Client: The target is an EfeO-type cupredoxin-like domain-containing protein from Nitrospira: MRFPAAHRAIRSAGLCIGAGLLAACAAVSPGTDSVPTHHIQIQNGVTPQRLDVHVGDEIRWHNLRSEPVKISLLSHLSGSGVSCQTGFSSFGSLDDTATIPPNGYVSLCFSQAGSIQYNVWLNLDDPLRSMTPTARIVVSTRPT

The starting binder is a nanobody, numbered sequentially along its chain: EVQLVESGGGLVQAGGSLRLSCVASGINISGRAMAWYRQPPGNERDWVATIGGGESRYADSVKGRFTVSRDNAKNTLYLQMNSLEPEDTATYYCWDFLLSIWGQGTLVTVSS

Structure prediction before any mutation:
């Protein structure tokens, strides 16, 4: 089941100049410059465990549980490797961990190709028994 | 300031044993969830083992060969590695769950 996104305005602008059939619209302006958002769901595990994205795409981790969870990236995040973030900062610094509130989300946009592994702890009161299998995001450059 | 400092790495022959130490300062490790991770050369960091209270869990690749333990009096986490294989060659890191901090790592090289 897909959790509804809180709110993220992805703007598409296009003008339909139709001559009789509205299904054939000519887009005049940059309706293709928005980046995709990929959704990862956390409930009894992480779904999907492998996600393939492109540089600049947004990745959102949604906590579908009624308790907070913790995500830990196994790679160091640098400011030059990340173009957006929500929830991955501590005291003004970029952090490789985040606590995701119940029914909330955190997000990152990676600005460099690579592979990022992470674990999620589903129960912060018993972390030993609640670590998910290592999951992976593979970031590739966009085809030209 | 909280620090985790790993030591005990080195060169060891296949089939050998090695014990890694992670000395903590600035926190009391008693009862804390802590872990060992490793990063093989040219590869991604992998989970090895987690300890919490009196219980431990292990990656399948190390079960039966590795043991995580701690000495609360010395504020030190250990990783005992037996029956080492060349595939165990990596930099080993200790990690604290609550503060999400890493040590600097200690290199283990297993020769065939």
């Amino acid at each position: 089941m897909r959790f509804p996104a809180a709110h993220r305005a992805i703007r598409s602008a296009g003008l339909c100049i139709g001559a009789g059939l509205l299904a054939a619209c000519a887009a005049v302006s940059p309706g293709t410059d928005s980046v995709p958002t990929h959704h990862i769901q956390i409930q009894n595990g992480v779904t999907p465990q492998r996600l393939d994205v492109h540089v600049g795409d947004e990745i959102r981790w949604h906590n579908l549980r009624s308790e907070p969870v913790k995500i830990s990236l196994l790679s160091h995040l640098s400011g030059s490797g990340v173009s957006c973030q929500t929830g991955f900062s501590s005291f003004g610094s970029l952090d490789d961990t985040a606590t995701i509130p119940p029914n909330g989300y955190v997000s990152l946009c990676f600005s460099q190709a690579g592979s990022i592994q992470y674990n999620v702890w589903l129960n912060l009161d018993d972390p030993l028994r609640s670590m998910t299998p290592t999951a992976r995001i593979v970031v590739s450059t966009r085809p030209t | 300031e909280v620090q985790l400092v790993e030591s005990g790495g080195g060169l060891v022959q296949a089939g050998g044993s090695l014990r890694l130490s992670c000395v903590a300062s600035g926190i009391n490790i008693s009862g804390r969830a802590m872990a060992w991770y490793r990063q093989p050369p040219g590869n991604e960091r992998d989970w090895v083992a987690t300890i919490g209270g009196g219980e431990s869990r292990y990656a399948d690749s190390v079960k039966g060969r590795f043991t995580v333990s701690r000495d609360n009096a010395k504020n030190t986490l250990y990783l005992q590695m037996n029956s080492l294989e060349p595939e165990d060659t990596a930099t080993y890191y200790c990690w604290d769950f609550l503060l999400s901090i890493w040590g600097q790592g200690t290199l283990v090289t297993v020769s065939s």

Consultant: The structures and binding effects here are all computed, and would need confirming by experiment.

Client: In the binder's CDR2, T50 rests against the target's L128. Would T50F strengthen the grip?

Consultant: Yes, it is predicted to strengthen binding, and this candidate becomes the working design. F50 keeps the contact with L128 and also reaches the target's W121, P127 and M131. The large ring probably covers a hydrophobic patch that threonine leaves partly open.

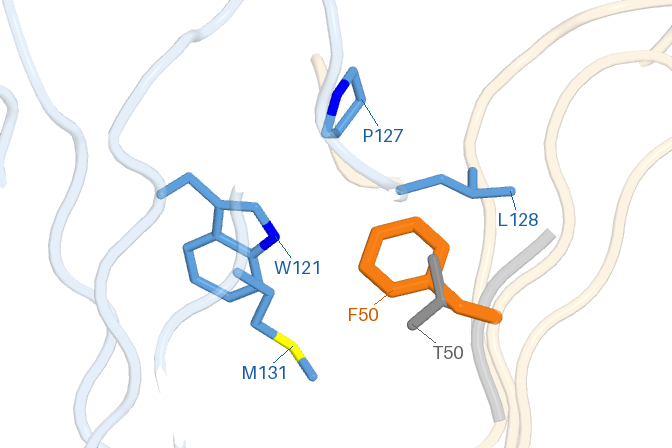
T50F beside the target's W121, P127, L128 and M131, with the old side chain gray, the new one orange and target residues blue. Throughout, dashed lines are the polar contacts of just the one model drawn; the text follows the consensus of the predictions, so the two can differ.

Client: R57, also in CDR2, lies against the target's L128 and hydrogen-bonds to its backbone. Could R57P weaken the interaction?

Consultant: Yes, it likely weakens it greatly, and the model finds no reliable bound arrangement. Proline lacks arginine's reach and constrains the binder's backbone, either of which could be responsible.

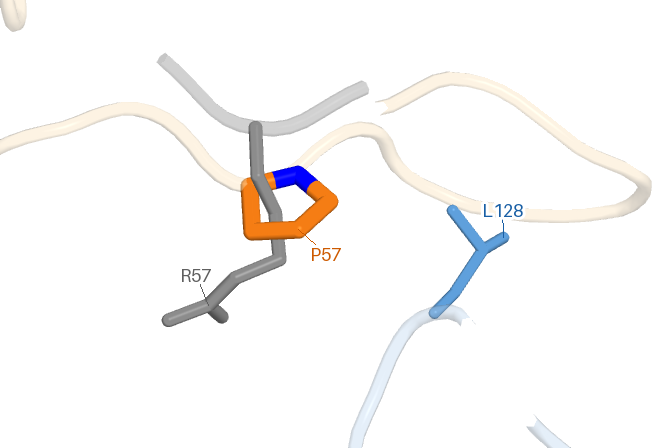
R57P beside the target's L128.

Client: In CDR3, F97 touches the target's K70, W121, L124 and P127, and its backbone hydrogen-bonds to K70. Will F97I let the binder engage more strongly?

Consultant: No, far less strongly by prediction, and where it would sit becomes uncertain. Isoleucine is still hydrophobic, but its short, branched shape probably cannot span these residues as a flat ring does.

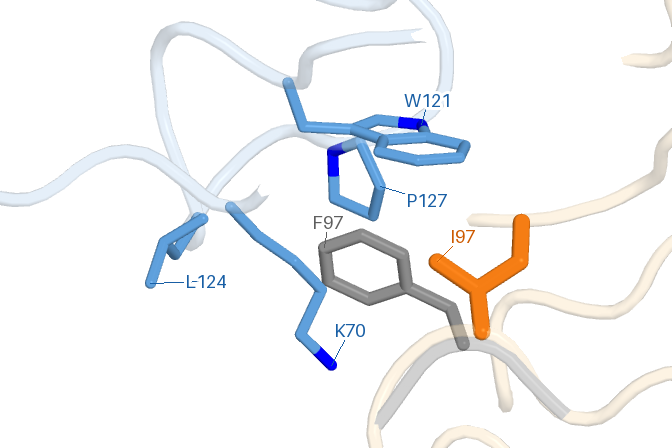
F97I laid onto the earlier design's pose, with the target's K70, W121, L124 and P127.

Client: The binder's W95, in CDR3, leans on the target's W121. Does W95L make the association less stable?

Consultant: Yes, the computed association is much less stable, with no convincing placement on the target. Leucine's hydrophobicity apparently cannot replace the broad surface of tryptophan.

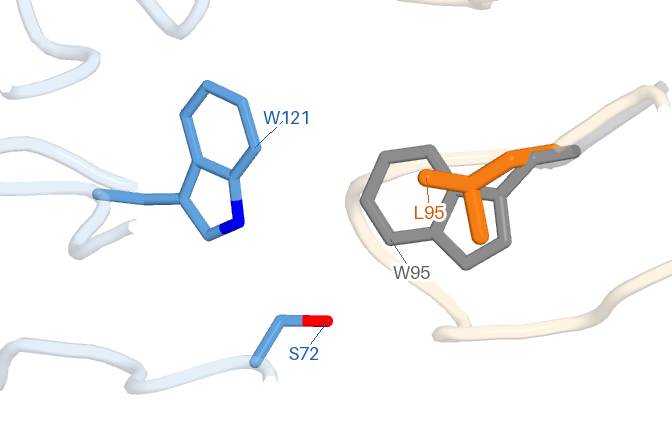
W95L near the target's S72 and W121.

Client: S100 in CDR3 hydrogen-bonds to the target's K70. For binding, is S100D an improvement or a regression?

Consultant: A large predicted regression, leaving no dependable model of the complex. Aspartate might seem a natural partner for lysine, but it is bigger than serine, and its charge is costly to shield from water. The spot may tolerate neither.

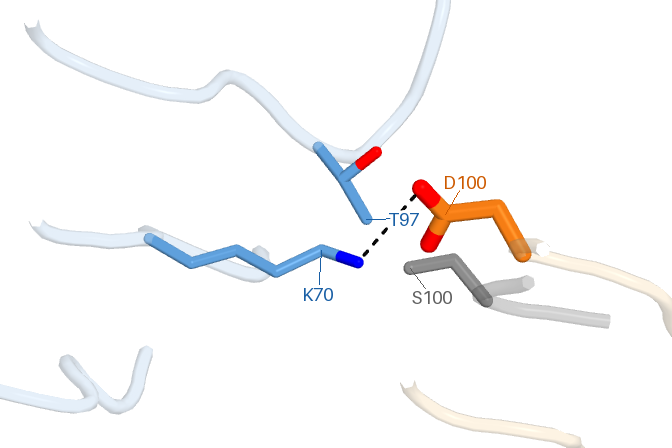
S100D near the target's K70 and T97.

Client: Back to the binder's F97, set against the target's K70, W121, L124 and P127. Would F97W strengthen the grip?

Consultant: Yes, the modelled grip is stronger, so F97W joins T50F in the working design. W97 meets the same residues and retains the backbone hydrogen bond to K70. With no new partners, the gain plausibly comes from a broader ring covering them more fully.

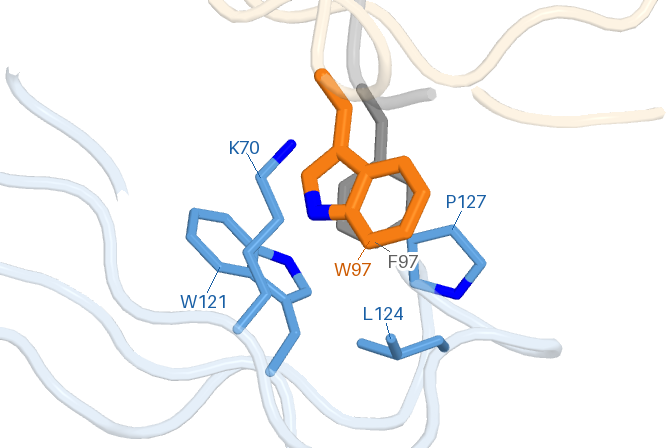
F97W among the target's K70, W121, L124 and P127.

Client: Could W95E, replacing the binder's ring that meets the target's W121, weaken the interaction?

Consultant: Yes, it likely weakens it severely, and the binder cannot be placed with any certainty. Glutamate brings a charge beside a hydrophobic surface, but since leucine also fares badly, losing the ring may be explanation enough.

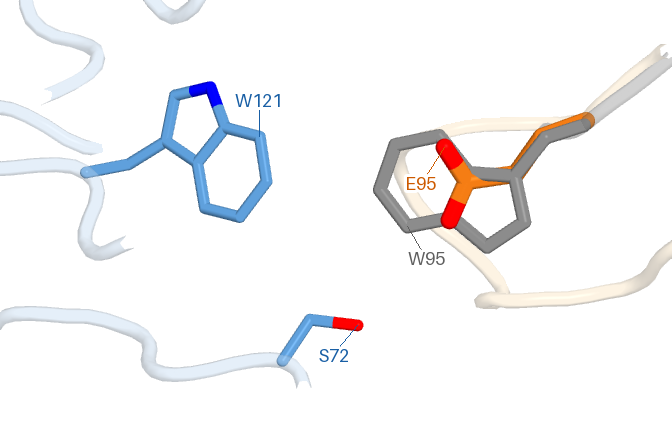
W95E laid onto the earlier design's pose, with the target's S72 and W121.

Client: The binder's F50 covers the target's W121, P127, L128 and M131. Will F50H let it engage more strongly?

Consultant: No, the prediction is much weaker engagement. H50 loses P127 while keeping the others, and a hydrogen bond from the binder's R57 to the L128 backbone appears without making up for it. Histidine is aromatic, but probably too small and polar for this patch.

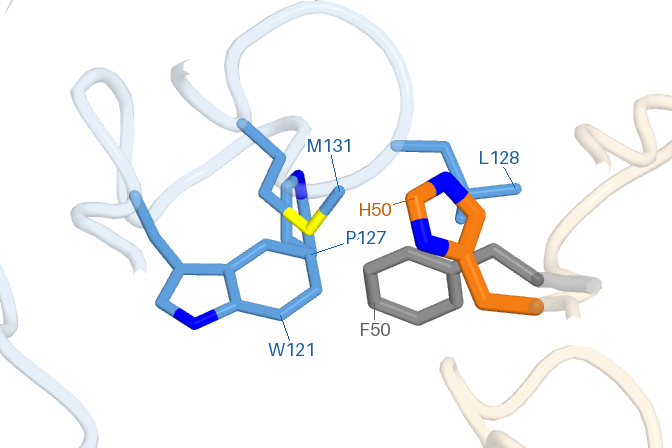
F50H beside the target's W121, P127, L128 and M131.

Client: S56 in CDR2 only grazes the target's L128. Does S56F make the association less stable?

Consultant: Yes, it is expected to be less stable. F56 still just brushes L128, so the added bulk finds no real partner. The contacts do not explain the loss itself.

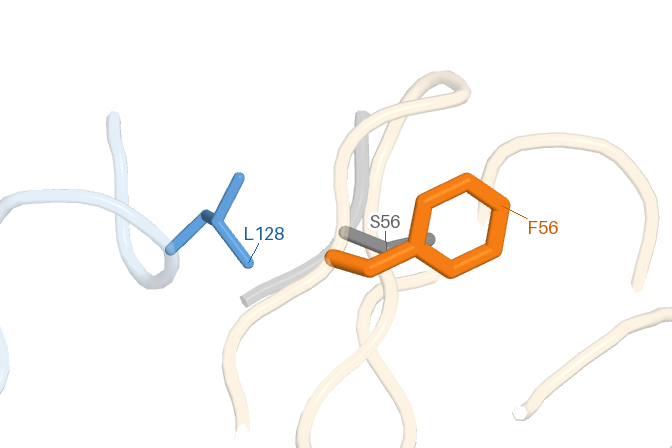
S56F near the target's L128.

Client: E55 in CDR2 lies against the target's L128 and forms a salt bridge with its R129. Is E55I an improvement or a regression?

Consultant: A large regression in predicted binding. I55 still touches L128, and the binder's R57 gains a hydrogen bond to that residue's backbone, but the salt bridge is gone. This suggests that charge pairing with R129 matters more here than extra hydrophobicity.

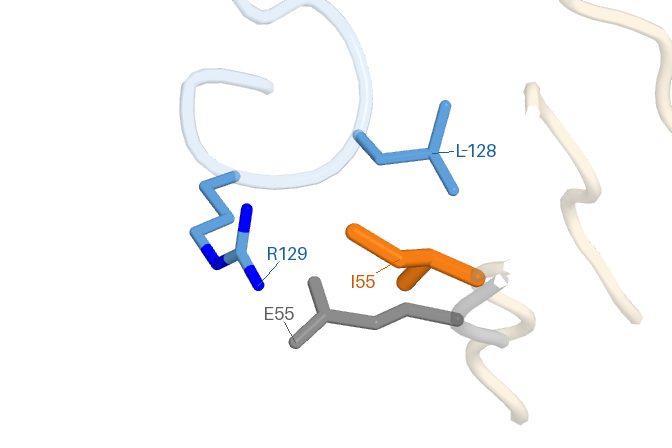
E55I beside the target's L128 and R129.

Client: L98 in CDR3 hydrogen-bonds through its backbone to the target's K70. Would L98F strengthen the grip?

Consultant: No, computed binding stays roughly where it is, and L98 is kept. F98 makes the same backbone bond, which presumably explains why the side chain matters little. Elsewhere, the binder's R45 gains a backbone hydrogen bond with the target's Q117, while E55 loses touch with L128.

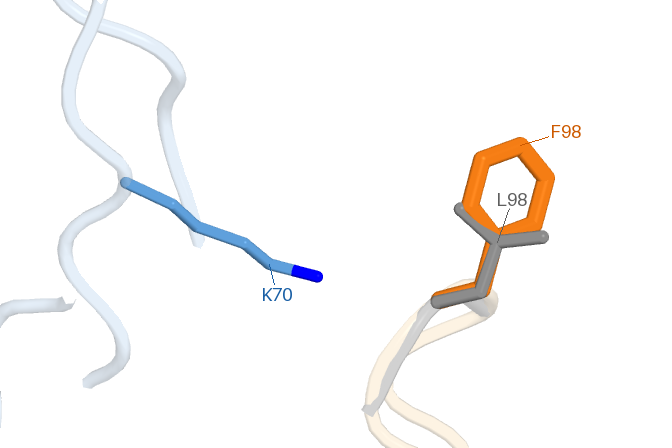
L98F beside the target's K70.

Client: In the current working design, R57 simply rests against the target's L128. Could R57K weaken the interaction?

Consultant: Unlikely; it should stay similar, so R57 remains. K57 also lies against L128. Unlike proline, lysine preserves a long, positively charged side chain and an ordinary backbone, which seems sufficient.

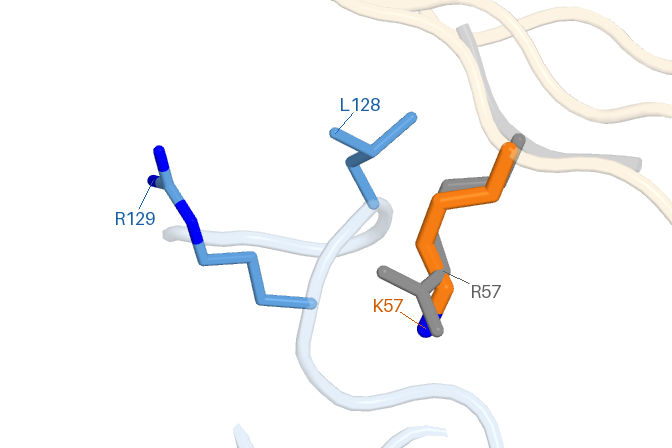
R57K near the target's L128 and R129.

Client: Will W95T, again at the binder's contact with the target's W121, let it engage more strongly?

Consultant: No, far less strongly in the model, which settles on no trustworthy arrangement. Hydrophobic, charged and small polar replacements all fare badly, pointing to a need for tryptophan's size and shape. The ring may also support the binder's own CDR3.

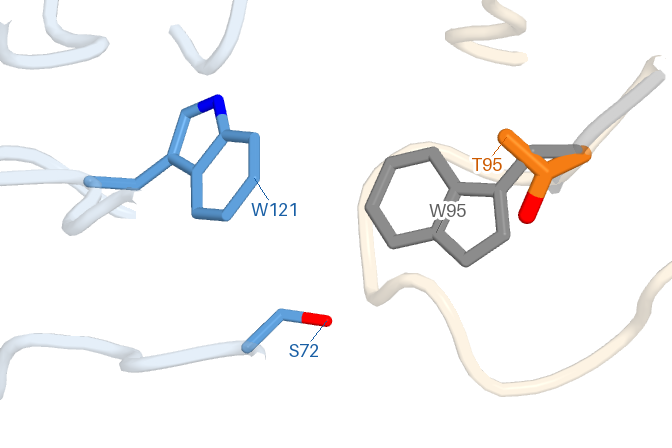
W95T laid onto the earlier design's pose, with the target's S72 and W121.

Client: The binder's S100 now touches the target's T97 as well as hydrogen-bonding to K70. Does S100Y make the association less stable?

Consultant: Yes, much less stable by prediction, with the binding position left in doubt. Tyrosine keeps a hydroxyl but carries it on a bulky ring. Together with the aspartate result, that suggests little room for anything larger than serine.

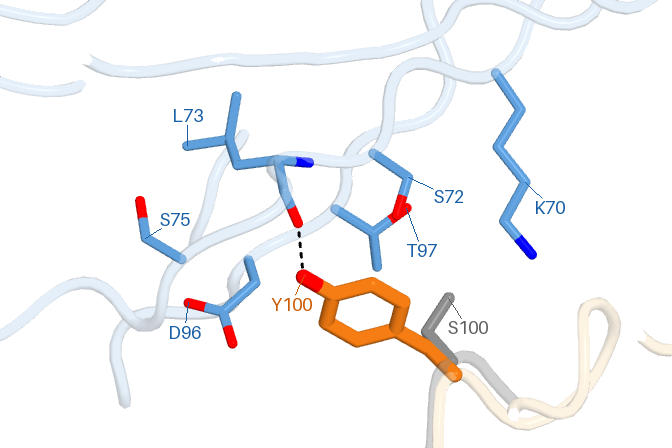
S100Y near the target's K70, S72, L73, S75, D96 and T97.

Client: G52 in CDR2 makes only a glancing contact with the target's L128. Is G52L an improvement or a regression?

Consultant: A predicted improvement, and G52L enters the working design. L52 settles against the target's P127 and L128, probably filling space that glycine leaves empty. Other contacts shift too: the binder's W95 gains the target's S72, its A33 loses P127, and its S100 loses the hydrogen bond to K70.

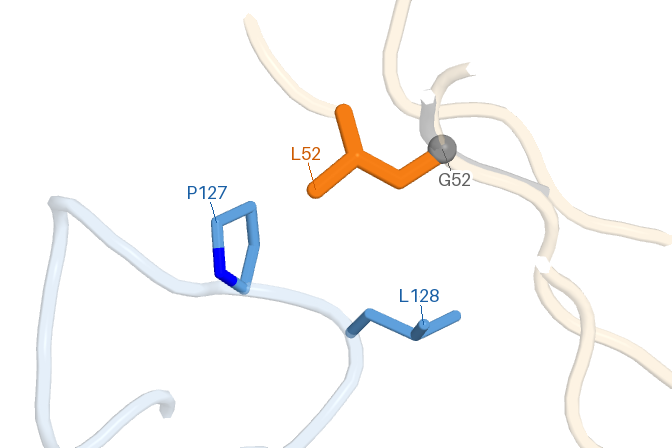
G52L beside the target's P127 and L128.

Client: With the binder's L52 against the target's P127 and L128, would L52V strengthen the grip?

Consultant: No, modelled binding is about the same, and leucine stays. V52 touches L128 but no longer reaches P127, so covering L128 may be the more useful part of this position's role.

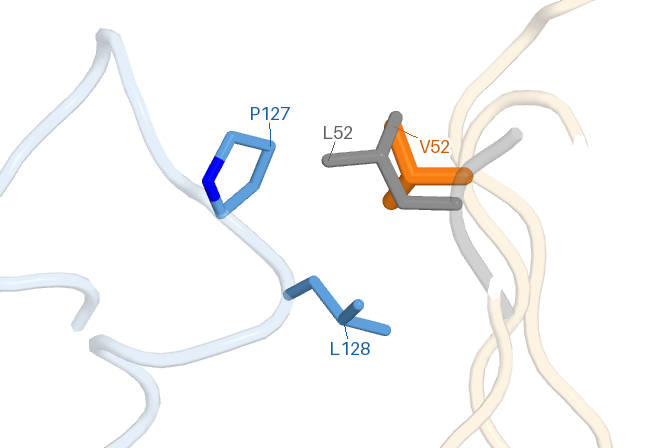
L52V beside the target's P127 and L128.

Client: Which design comes out best overall?

Consultant: The one carrying T50F+G52L+F97W. It is predicted to bind far better than the starting nanobody, with a confidently modelled interface. Its sequence is: EVQLVESGGGLVQAGGSLRLSCVASGINISGRAMAWYRQPPGNERDWVAFILGGESRYADSVKGRFTVSRDNAKNTLYLQMNSLEPEDTATYYCWDWLLSIWGQGTLVTVSS

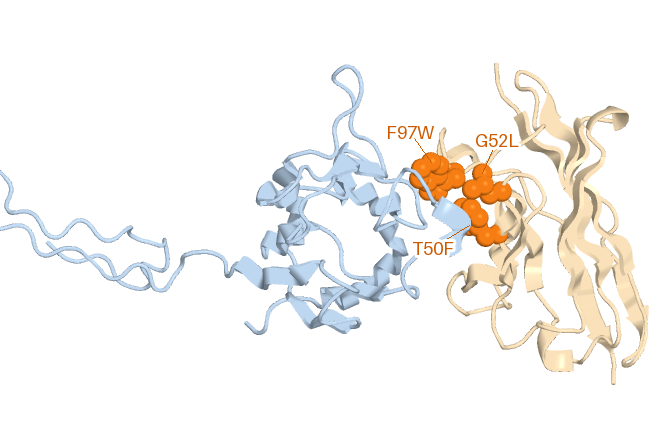
The whole final complex, with the target pale blue, the binder pale orange and the side chains that differ from the start as orange spheres.

Client: What does this target want from a binder?

Consultant: The predictions favor broad hydrophobic coverage of the target's W121, L124, P127, L128 and M131. On the binder, that means phenylalanine at 50, tryptophan at 95, a large aromatic at 97, preferably tryptophan, and leucine or valine at 52.

Around that core, they favor glutamate at 55 to pair with the target's R129, arginine or lysine at 57 against L128, and a small serine at 100, which finally hydrogen-bonds to the target's D96. The binder's backbone at 97 and 98 holds the target's K70, with leucine or phenylalanine acceptable at 98. Its framework residues Y37, E44, R45, W47 and W102 extend the interface across the target's L74, S115, Q117, N119 and M131, though no candidate tests their importance.

The predictions argue against giving up the rings at 95 and 97, a polar ring at 50, losing the charge at 55, proline at 57, and bulk or negative charge at 100. Added hydrophobic surface seems to pay only where it meets the target, as it does at 50, 52 and 97 but not at 56 or 98.